The target is a bacterial DNA glycosylase AlkZ-like family protein.

Target sequence: MFDLPNAPRPDAEEPSAPRFLSEFDNMLLSYADRSRIMNEADRKRVFTSNGIIRATILLDGFVAGTWKLTCGREGAVLHIEPFRPLSKQEMDALSEEGLRLLHFADPNAAASEVIFH

Starting minibinder sequence: SSYFLQYFNVYMALYENGGEEELLRKIAKRFLENFDEEAKKEFLKLSKKQQKMFIDFLKKYAQ

Computed backbone of the complex, before any changes:
């Protein structure tokens, strides 16, 4: 053993934070990956028969809704449409991540917000 | 910390889908202002097509 402690490896398993997948991310998913992270009913809401691909939220590695960005009067607004009821913990985590995303775009906005529909 | 790839995917999709110009200008400026060594490393791992798209976006919207 040449080094005193084994440094912990970087944790490649950080799946607990919610993720925002763009339409671009979803276009690149293989059929196997889509089946792994979405049930069949939700896939039809994300990959429509007209060829439209929607942006999605991931909770614990599974698709749980769609999202979009709009420009509001006092800042950008992130709209989330859940596919199922979300717990308070899930909504809080999405709001935190969503506000970080919105803050990147405009850190001086008076009222950026995350809205659940 | 690894903000670049996450925000790249989100905001390049907005750019391609015709996002509002004022918002795109703010975003382009933010990418430029925050392009540190970690962001550069992640950028260099992108495909050449994605790299070109990002540069074109910055040329168009970052003054």
């Amino acid at each position: 053993m040449f080094d005193l402690p084994n440094a912990p490896r970087p944790d490649a398993e950080e799946p607990s934070a919610p993720r925002f997948l763009s339409e671009f991310d979803n276009m690149l998913l293989s059929y196997a990956d889509r089946s792994r992270i979405m049930n069949e009913a939700d896939r039809k809401r994300v990959f429509t028969s007209n060829g439209i691909i929607r942006a999605t939220i991931l909770l614990d590695g599974f698709v749980a809704g769609t999202w979009k960005l709009t420009c509001g009067r006092e800042g950008a607004v992130l709209h989330i449409e859940p596919f199922r009821p979300l717990s308070k913990q899930e909504m809080d985590a999405l709001s935190e991540e969503g506000l970080r995303l919105l803050h990147f775009a405009d850190p001086n906005a008076a009222a950026s917000e995350v809205i659940f529909h | 910390s690894s903000y670049f790839l996450q925000y790249f995917n989100v905001y390049m999709a907005l750019y391609e889908n015709g996002g509002e110009e004022e918002l795109l200008r703010k975003i382009a400026k933010r990418f430029l202002e925050n392009f540190d060594e970690e962001a550069k490393k992640e950028f260099l791992k992108l495909s050449k097509k994605q790299q070109k798209m990002f540069i074109d976006f910055l040329k168009k919207y970052a003054q």

All structures here are computed, and each outcome comes from comparing predicted interfaces, not from measurement.

The first mutant carries L5I, in the binder's first helix, where Leu5 has no steady contact with the target. Its predicted binding is about the same as that of the starting sequence, which remains the working design. Ile5 finds no steady partner either, which probably explains why the swap matters little. Elsewhere, binder Ala13 now touches target Phe24, and binder Glu20 hydrogen-bonds to the backbone of target Cys71, without evident benefit.

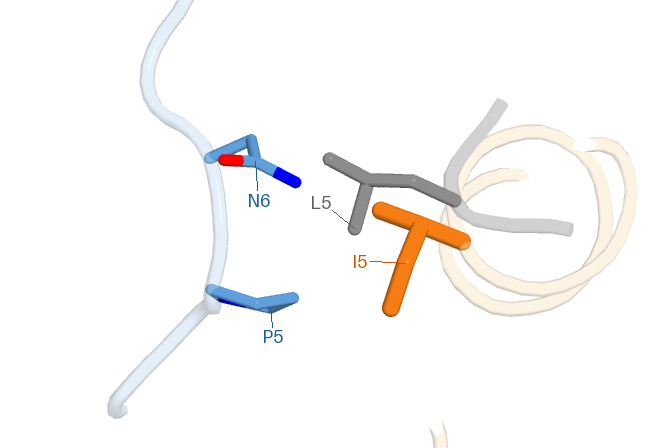
L5I, with the old side chain in gray, the new one in orange, and target Pro5 and Asn6 in blue. The close-ups each come from a single predicted structure, whose polar contacts are dashed; the text goes by what most predictions agree on, which may be fewer bonds.

V10A shortens a first-helix side chain that rests against target Trp67 and Leu101. With this mutation, the binder is predicted to hold the target less tightly. No reliable pose emerges, but a lone methyl group probably cannot fill the hydrophobic space that valine occupies.

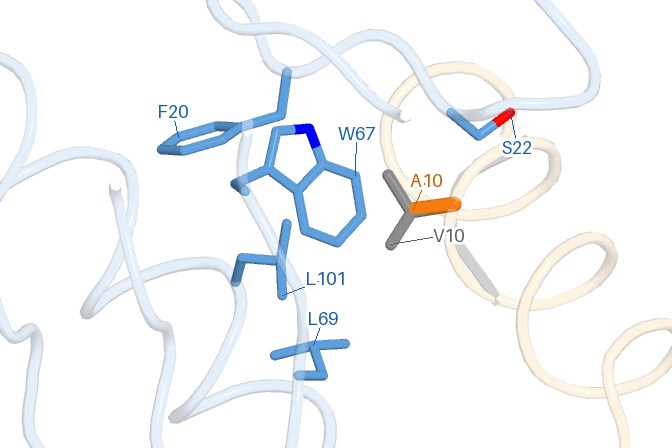
V10A laid onto the earlier design's pose, with target Phe20, Ser22, Trp67, Leu69 and Leu101.

Y7I replaces a first-helix tyrosine lying against target Leu101 and Phe104. Predicted affinity is lost as a result, and the binder's placement becomes uncertain. Isoleucine is hydrophobic too, so the missing feature may be the reach and flat face of the ring.

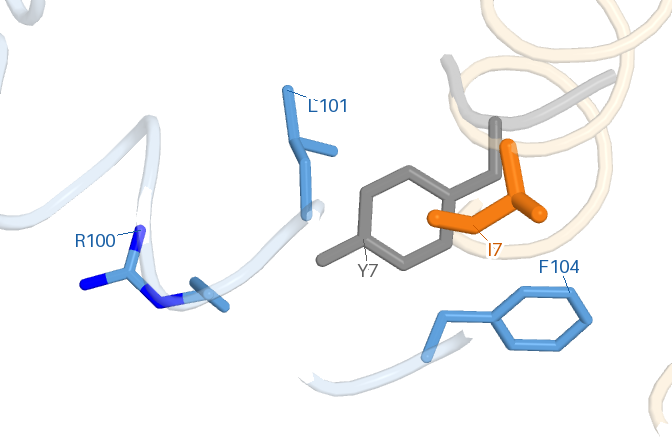
Y7I, shown with target Arg100, Leu101 and Phe104.

E20K reverses the charge of a binder loop residue that touches target Cys71. The direction of predicted binding is downward. The mutant cannot be placed with confidence, and since Glu20 has no salt bridge to lose, the contacts do not explain the drop.

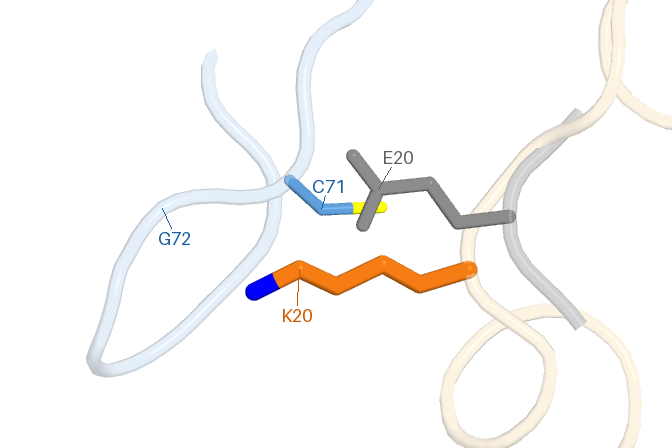
E20K, shown with target Cys71 and Gly72.

F31M sits in the binder's second helix, where Phe31 meets target Phe104. Carrying it, the binder is impaired in modelled binding relative to the working design. The new contacts are unresolved, though a flexible methionine is plausibly a poor substitute for packing between aromatic rings.

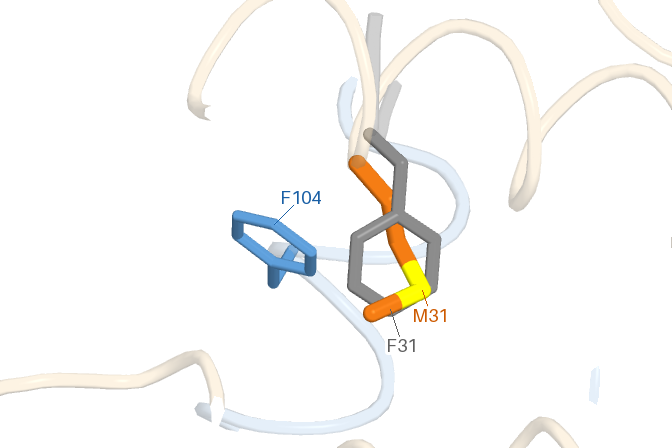
F31M, shown with target Phe104.

N34R changes another second-helix neighbor of target Phe104. With arginine here, the binder is predicted to bind about as tightly, and the working design keeps Asn34. Arg34 still leans on the same ring, suggesting that a longer, charged side chain can supply this contact without adding much.

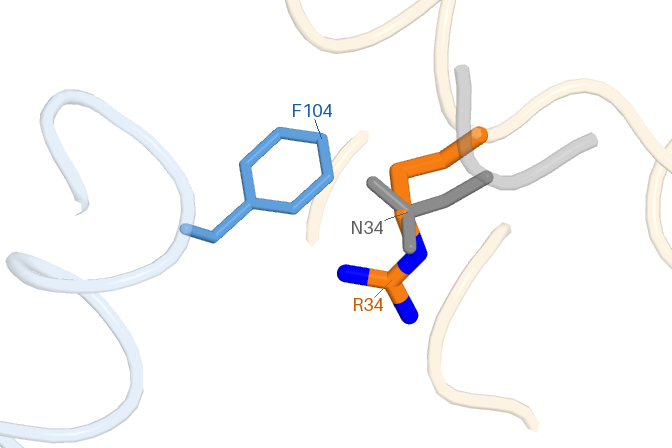
N34R, shown with target Phe104.

Y11Q alters a first-helix residue that nestles among target Leu69, Leu101, Phe104 and Ala105 and hydrogen-bonds to the Leu101 backbone. As a result, a great deal of predicted affinity is lost, and no dependable pose remains. Glutamine can donate a hydrogen bond, but it likely lacks the length and nonpolar surface to serve this pocket as tyrosine does.

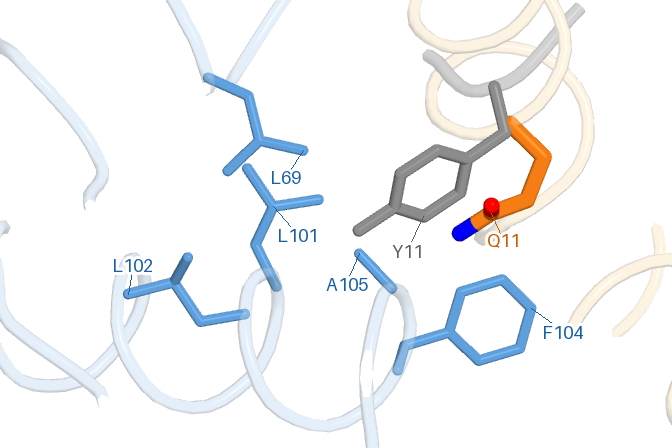
Y11Q, shown with target Leu69, Leu101, Leu102, Phe104 and Ala105.

R30W replaces a second-helix arginine that hydrogen-bonds to the backbone of target Phe104 and lies along that residue and Pro107. Computed binding moves sharply downward, leaving the arrangement of the complex in doubt. A bulky, rigid indole probably cannot follow arginine's path to the backbone carbonyl.

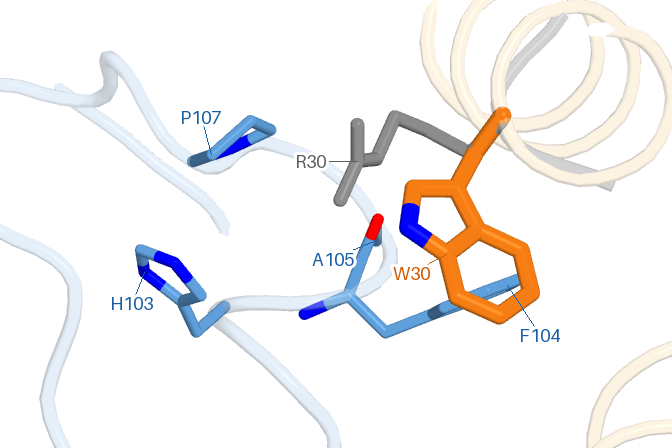
R30W laid onto the earlier design's pose, with target His103, Phe104, Ala105 and Pro107.

N9H is in the first helix, where binder Asn9 touches and hydrogen-bonds to target Asp25, while its backbone bonds to target Ser22. This mutant is impaired in predicted binding compared with the working design. Its pose is uncertain, but the larger imidazole may fail to put a donor where the small amide does.

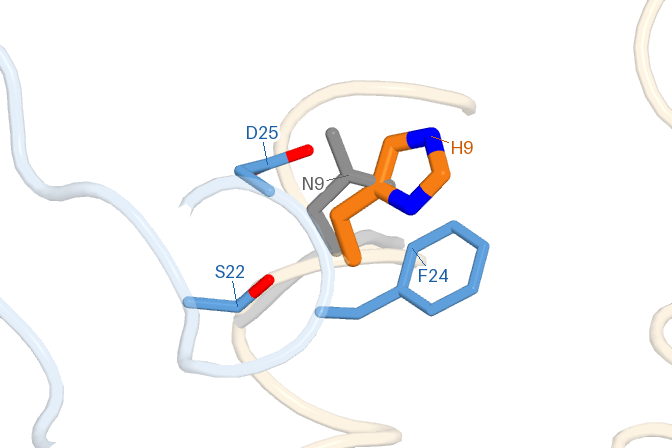
N9H, shown with target Ser22, Phe24 and Asp25.

Y3R changes a loop residue near the binder's N-terminus that rests on target Phe104. With it, the binder is expected to bind more tightly, and this mutant becomes the working design. Arg3 gives up the ring contact and forms a salt bridge with target Glu97. That pairing seems to outweigh both the lost packing and the nearby positive charge of target Arg100.

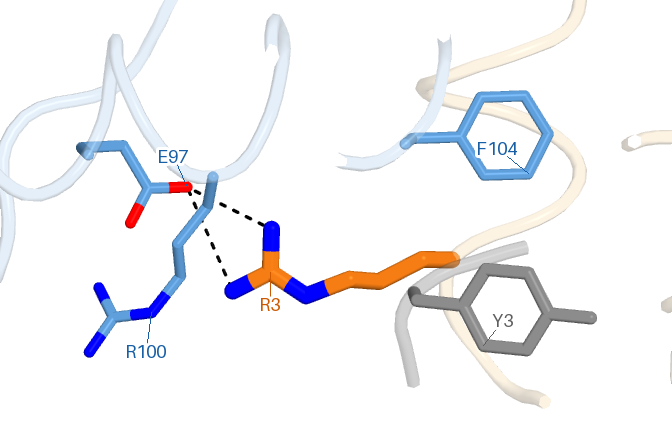
Y3R, shown with target Glu97, Arg100 and Phe104.

Y11I returns to binder Tyr11, which in the working design contacts target Leu69, Phe104 and Ala105 and bonds to the Leu101 backbone. The mutation costs a large amount of predicted affinity, and the binder has no trustworthy placement. Since neither polar glutamine nor nonpolar isoleucine substitutes, the site likely rewards tyrosine's combination of a broad ring and a hydroxyl at its tip.

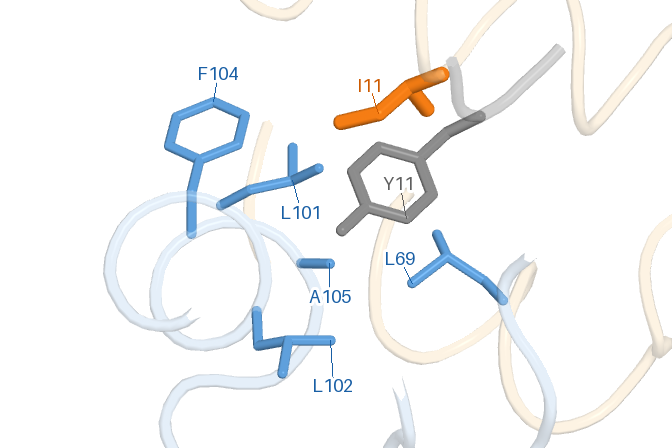
Y11I, shown with target Leu69, Leu101, Leu102, Phe104 and Ala105.

N34G removes the side chain with which binder Asn34 touches target Phe104. Predicted binding heads steeply downward, with no clear pose to inspect. Given that arginine is tolerated, the amide itself seems dispensable. Glycine offers nothing to pack with and may also loosen the second helix.

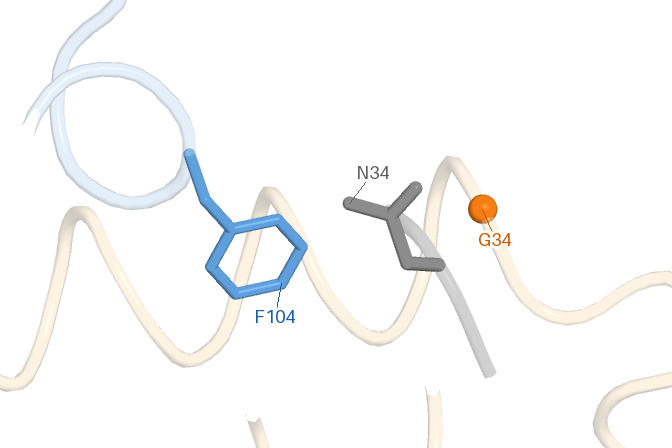
N34G, shown with target Phe104.

L23F enlarges a second-helix residue that currently touches target Cys71. Carrying it, the binder is improved in predicted binding, so Phe23 joins Arg3 in the working design. The ring keeps the Cys71 contact and also reaches target Ala76 and Ala105. These small side chains probably leave a hydrophobic hollow that phenylalanine fills better than leucine.

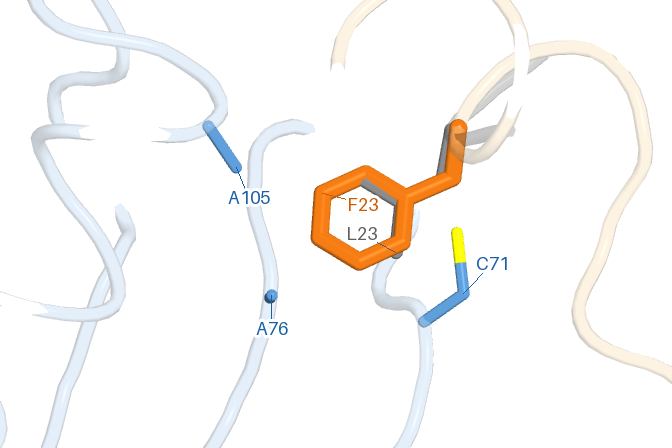
L23F, shown with target Cys71, Ala76 and Ala105.

K26E reverses the charge of a second-helix lysine that forms a salt bridge with target Asp106. With this mutation, the binder is modelled as binding far less tightly. Glu26 only grazes target Ala105 and Pro107. Meanwhile, binder Phe23 picks up target Leu69, and binder Ala13 parts from target Phe24. The likeliest cause of the decline is the broken salt bridge, perhaps compounded by repulsion between the two acids.

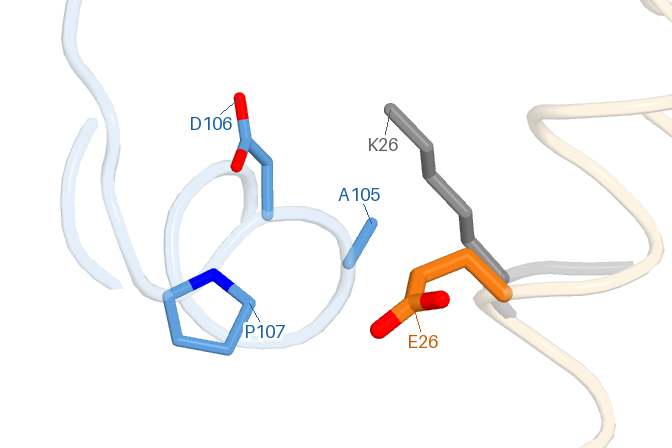
K26E, shown with target Ala105, Asp106 and Pro107.

A13H puts a larger, polar side chain in the first helix, where binder Ala13 touches target Phe24. Predicted affinity is gained as a result, and the working design takes on His13. The histidine lies against target Ser22, Glu23 and Trp67 and hydrogen-bonds to Glu23. Binder Asn9 also gains contact with target Phe24, and binder Phe23 with target Leu69. An imidazole can both pack and hydrogen-bond, which likely suits this partly polar, partly aromatic patch.

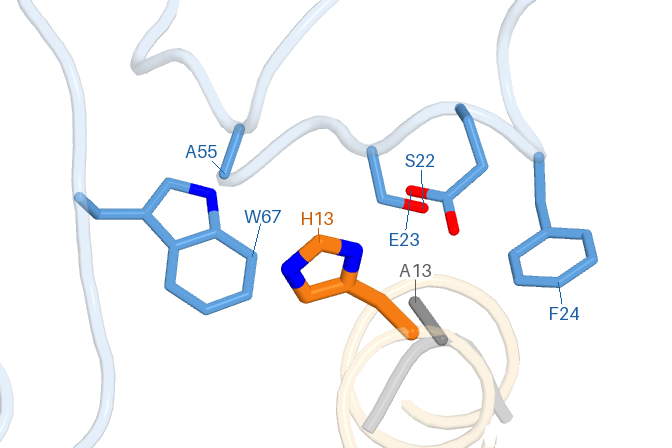
A13H, shown with target Ser22, Glu23, Phe24, Ala55 and Trp67.

N9I replaces binder Asn9, now in contact with target Phe24 and Asp25 and still hydrogen-bonded to Asp25 and, through its backbone, Ser22. The direction of computed binding is strongly downward. Ile9 instead sits against target Leu21, Ser22 and Trp67, without those bonds. The helix appears to shift: binder Val10, Met12 and His13 lose target Leu101, Phe24 and Ser22, respectively, while binder Tyr11 bonds to the backbone of target Leu102 and binder Leu14 meets target Leu69. Taken with N9H, this suggests that asparagine's compact hydrogen bonding helps seat the first helix.

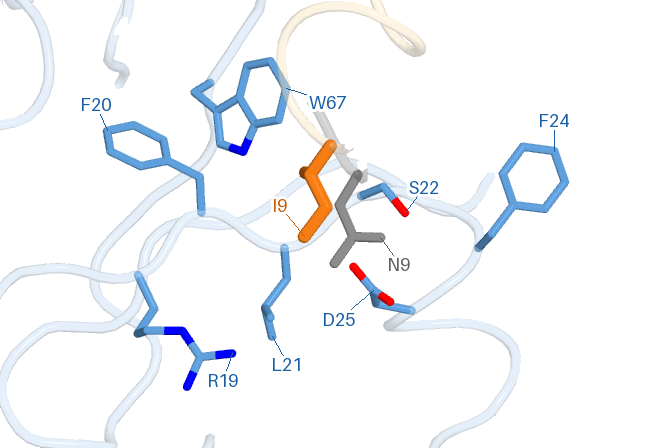
N9I, shown with target residues including Leu21, Ser22, Phe24, Asp25 and Trp67.

F31L puts a branched aliphatic side chain where binder Phe31 meets target Phe104. Relative to the working design, the mutant is severely impaired in predicted binding and has no convincing pose. Both leucine and methionine fall short here, which points to a need for the ring's shape beyond simple hydrophobicity.

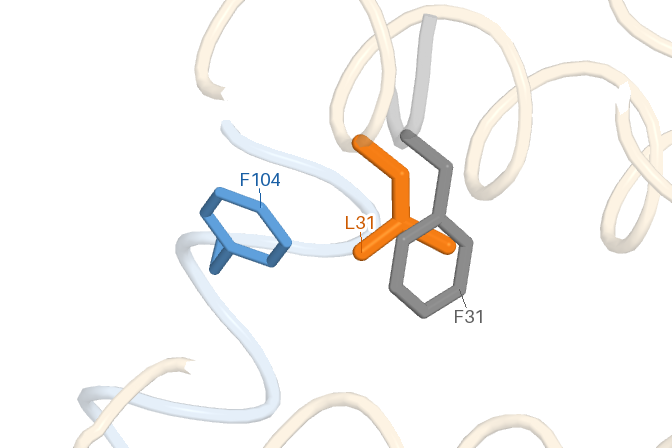
F31L, shown with target Phe104.

Y7L revisits binder Tyr7, still lying against target Leu101 and Phe104. With leucine, the binder is predicted to bind less tightly, so Tyr7 stays. Leu7 retains both partners, binder Arg3 touches target Arg100, and binder Gln6 meets target Leu101 and bonds to the backbone of target Phe20. However, binder Asn9 loses its backbone bond to target Ser22 and its packing with Phe24 and Asp25. Like isoleucine, leucine may be too small to support the helix as tyrosine does.

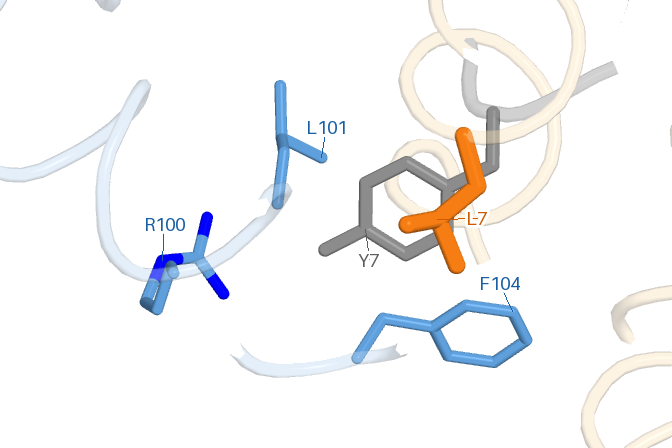
Y7L, shown with target Arg100, Leu101 and Phe104.

The best design overall carries Y3R, A13H and L23F. It is predicted to bind far better than the starting design, and its interface is modelled with confidence.

Final sequence: SSRFLQYFNVYMHLYENGGEEEFLRKIAKRFLENFDEEAKKEFLKLSKKQQKMFIDFLKKYAQ

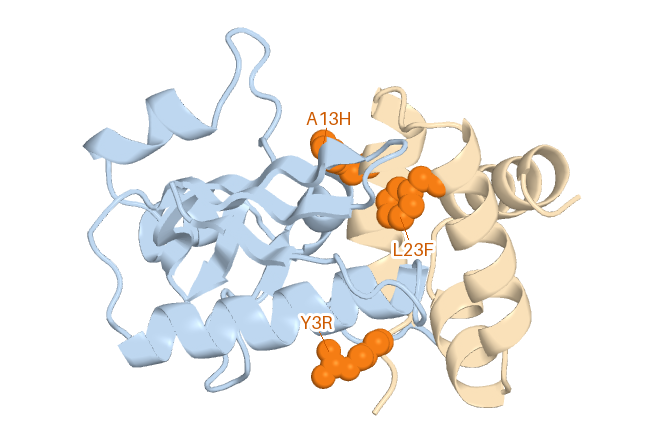
The whole final complex, with the target in pale blue, the binder in pale orange, and the side chains changed by Y3R, A13H and L23F as orange spheres.

The predictions favor a binder that surrounds target Phe104 and the neighboring hydrophobic surface with aromatic rings: Tyr7, Phe31 and Tyr11, the last also bonding to the backbone of target Leu101. They also favor enough nonpolar bulk nearby, with binder Val10 against target Trp67 and Leu101, and binder Phe23 spanning target Leu69, Cys71, Ala76 and Ala105.

Around this core, the preferred polar pairs are binder Arg3 with target Glu97, binder Lys26 with target Asp106, binder Asn9 with target Asp25, binder His13 with target Glu23, and binder Arg30 with the backbone of target Phe104. Binder position 5 accepts isoleucine, and position 34 accepts arginine. The predictions argue against nonaromatic replacements at binder positions 7, 11 and 31, histidine or isoleucine at 9, alanine at 10, charge reversal at 20 or 26, tryptophan at 30, and glycine at 34.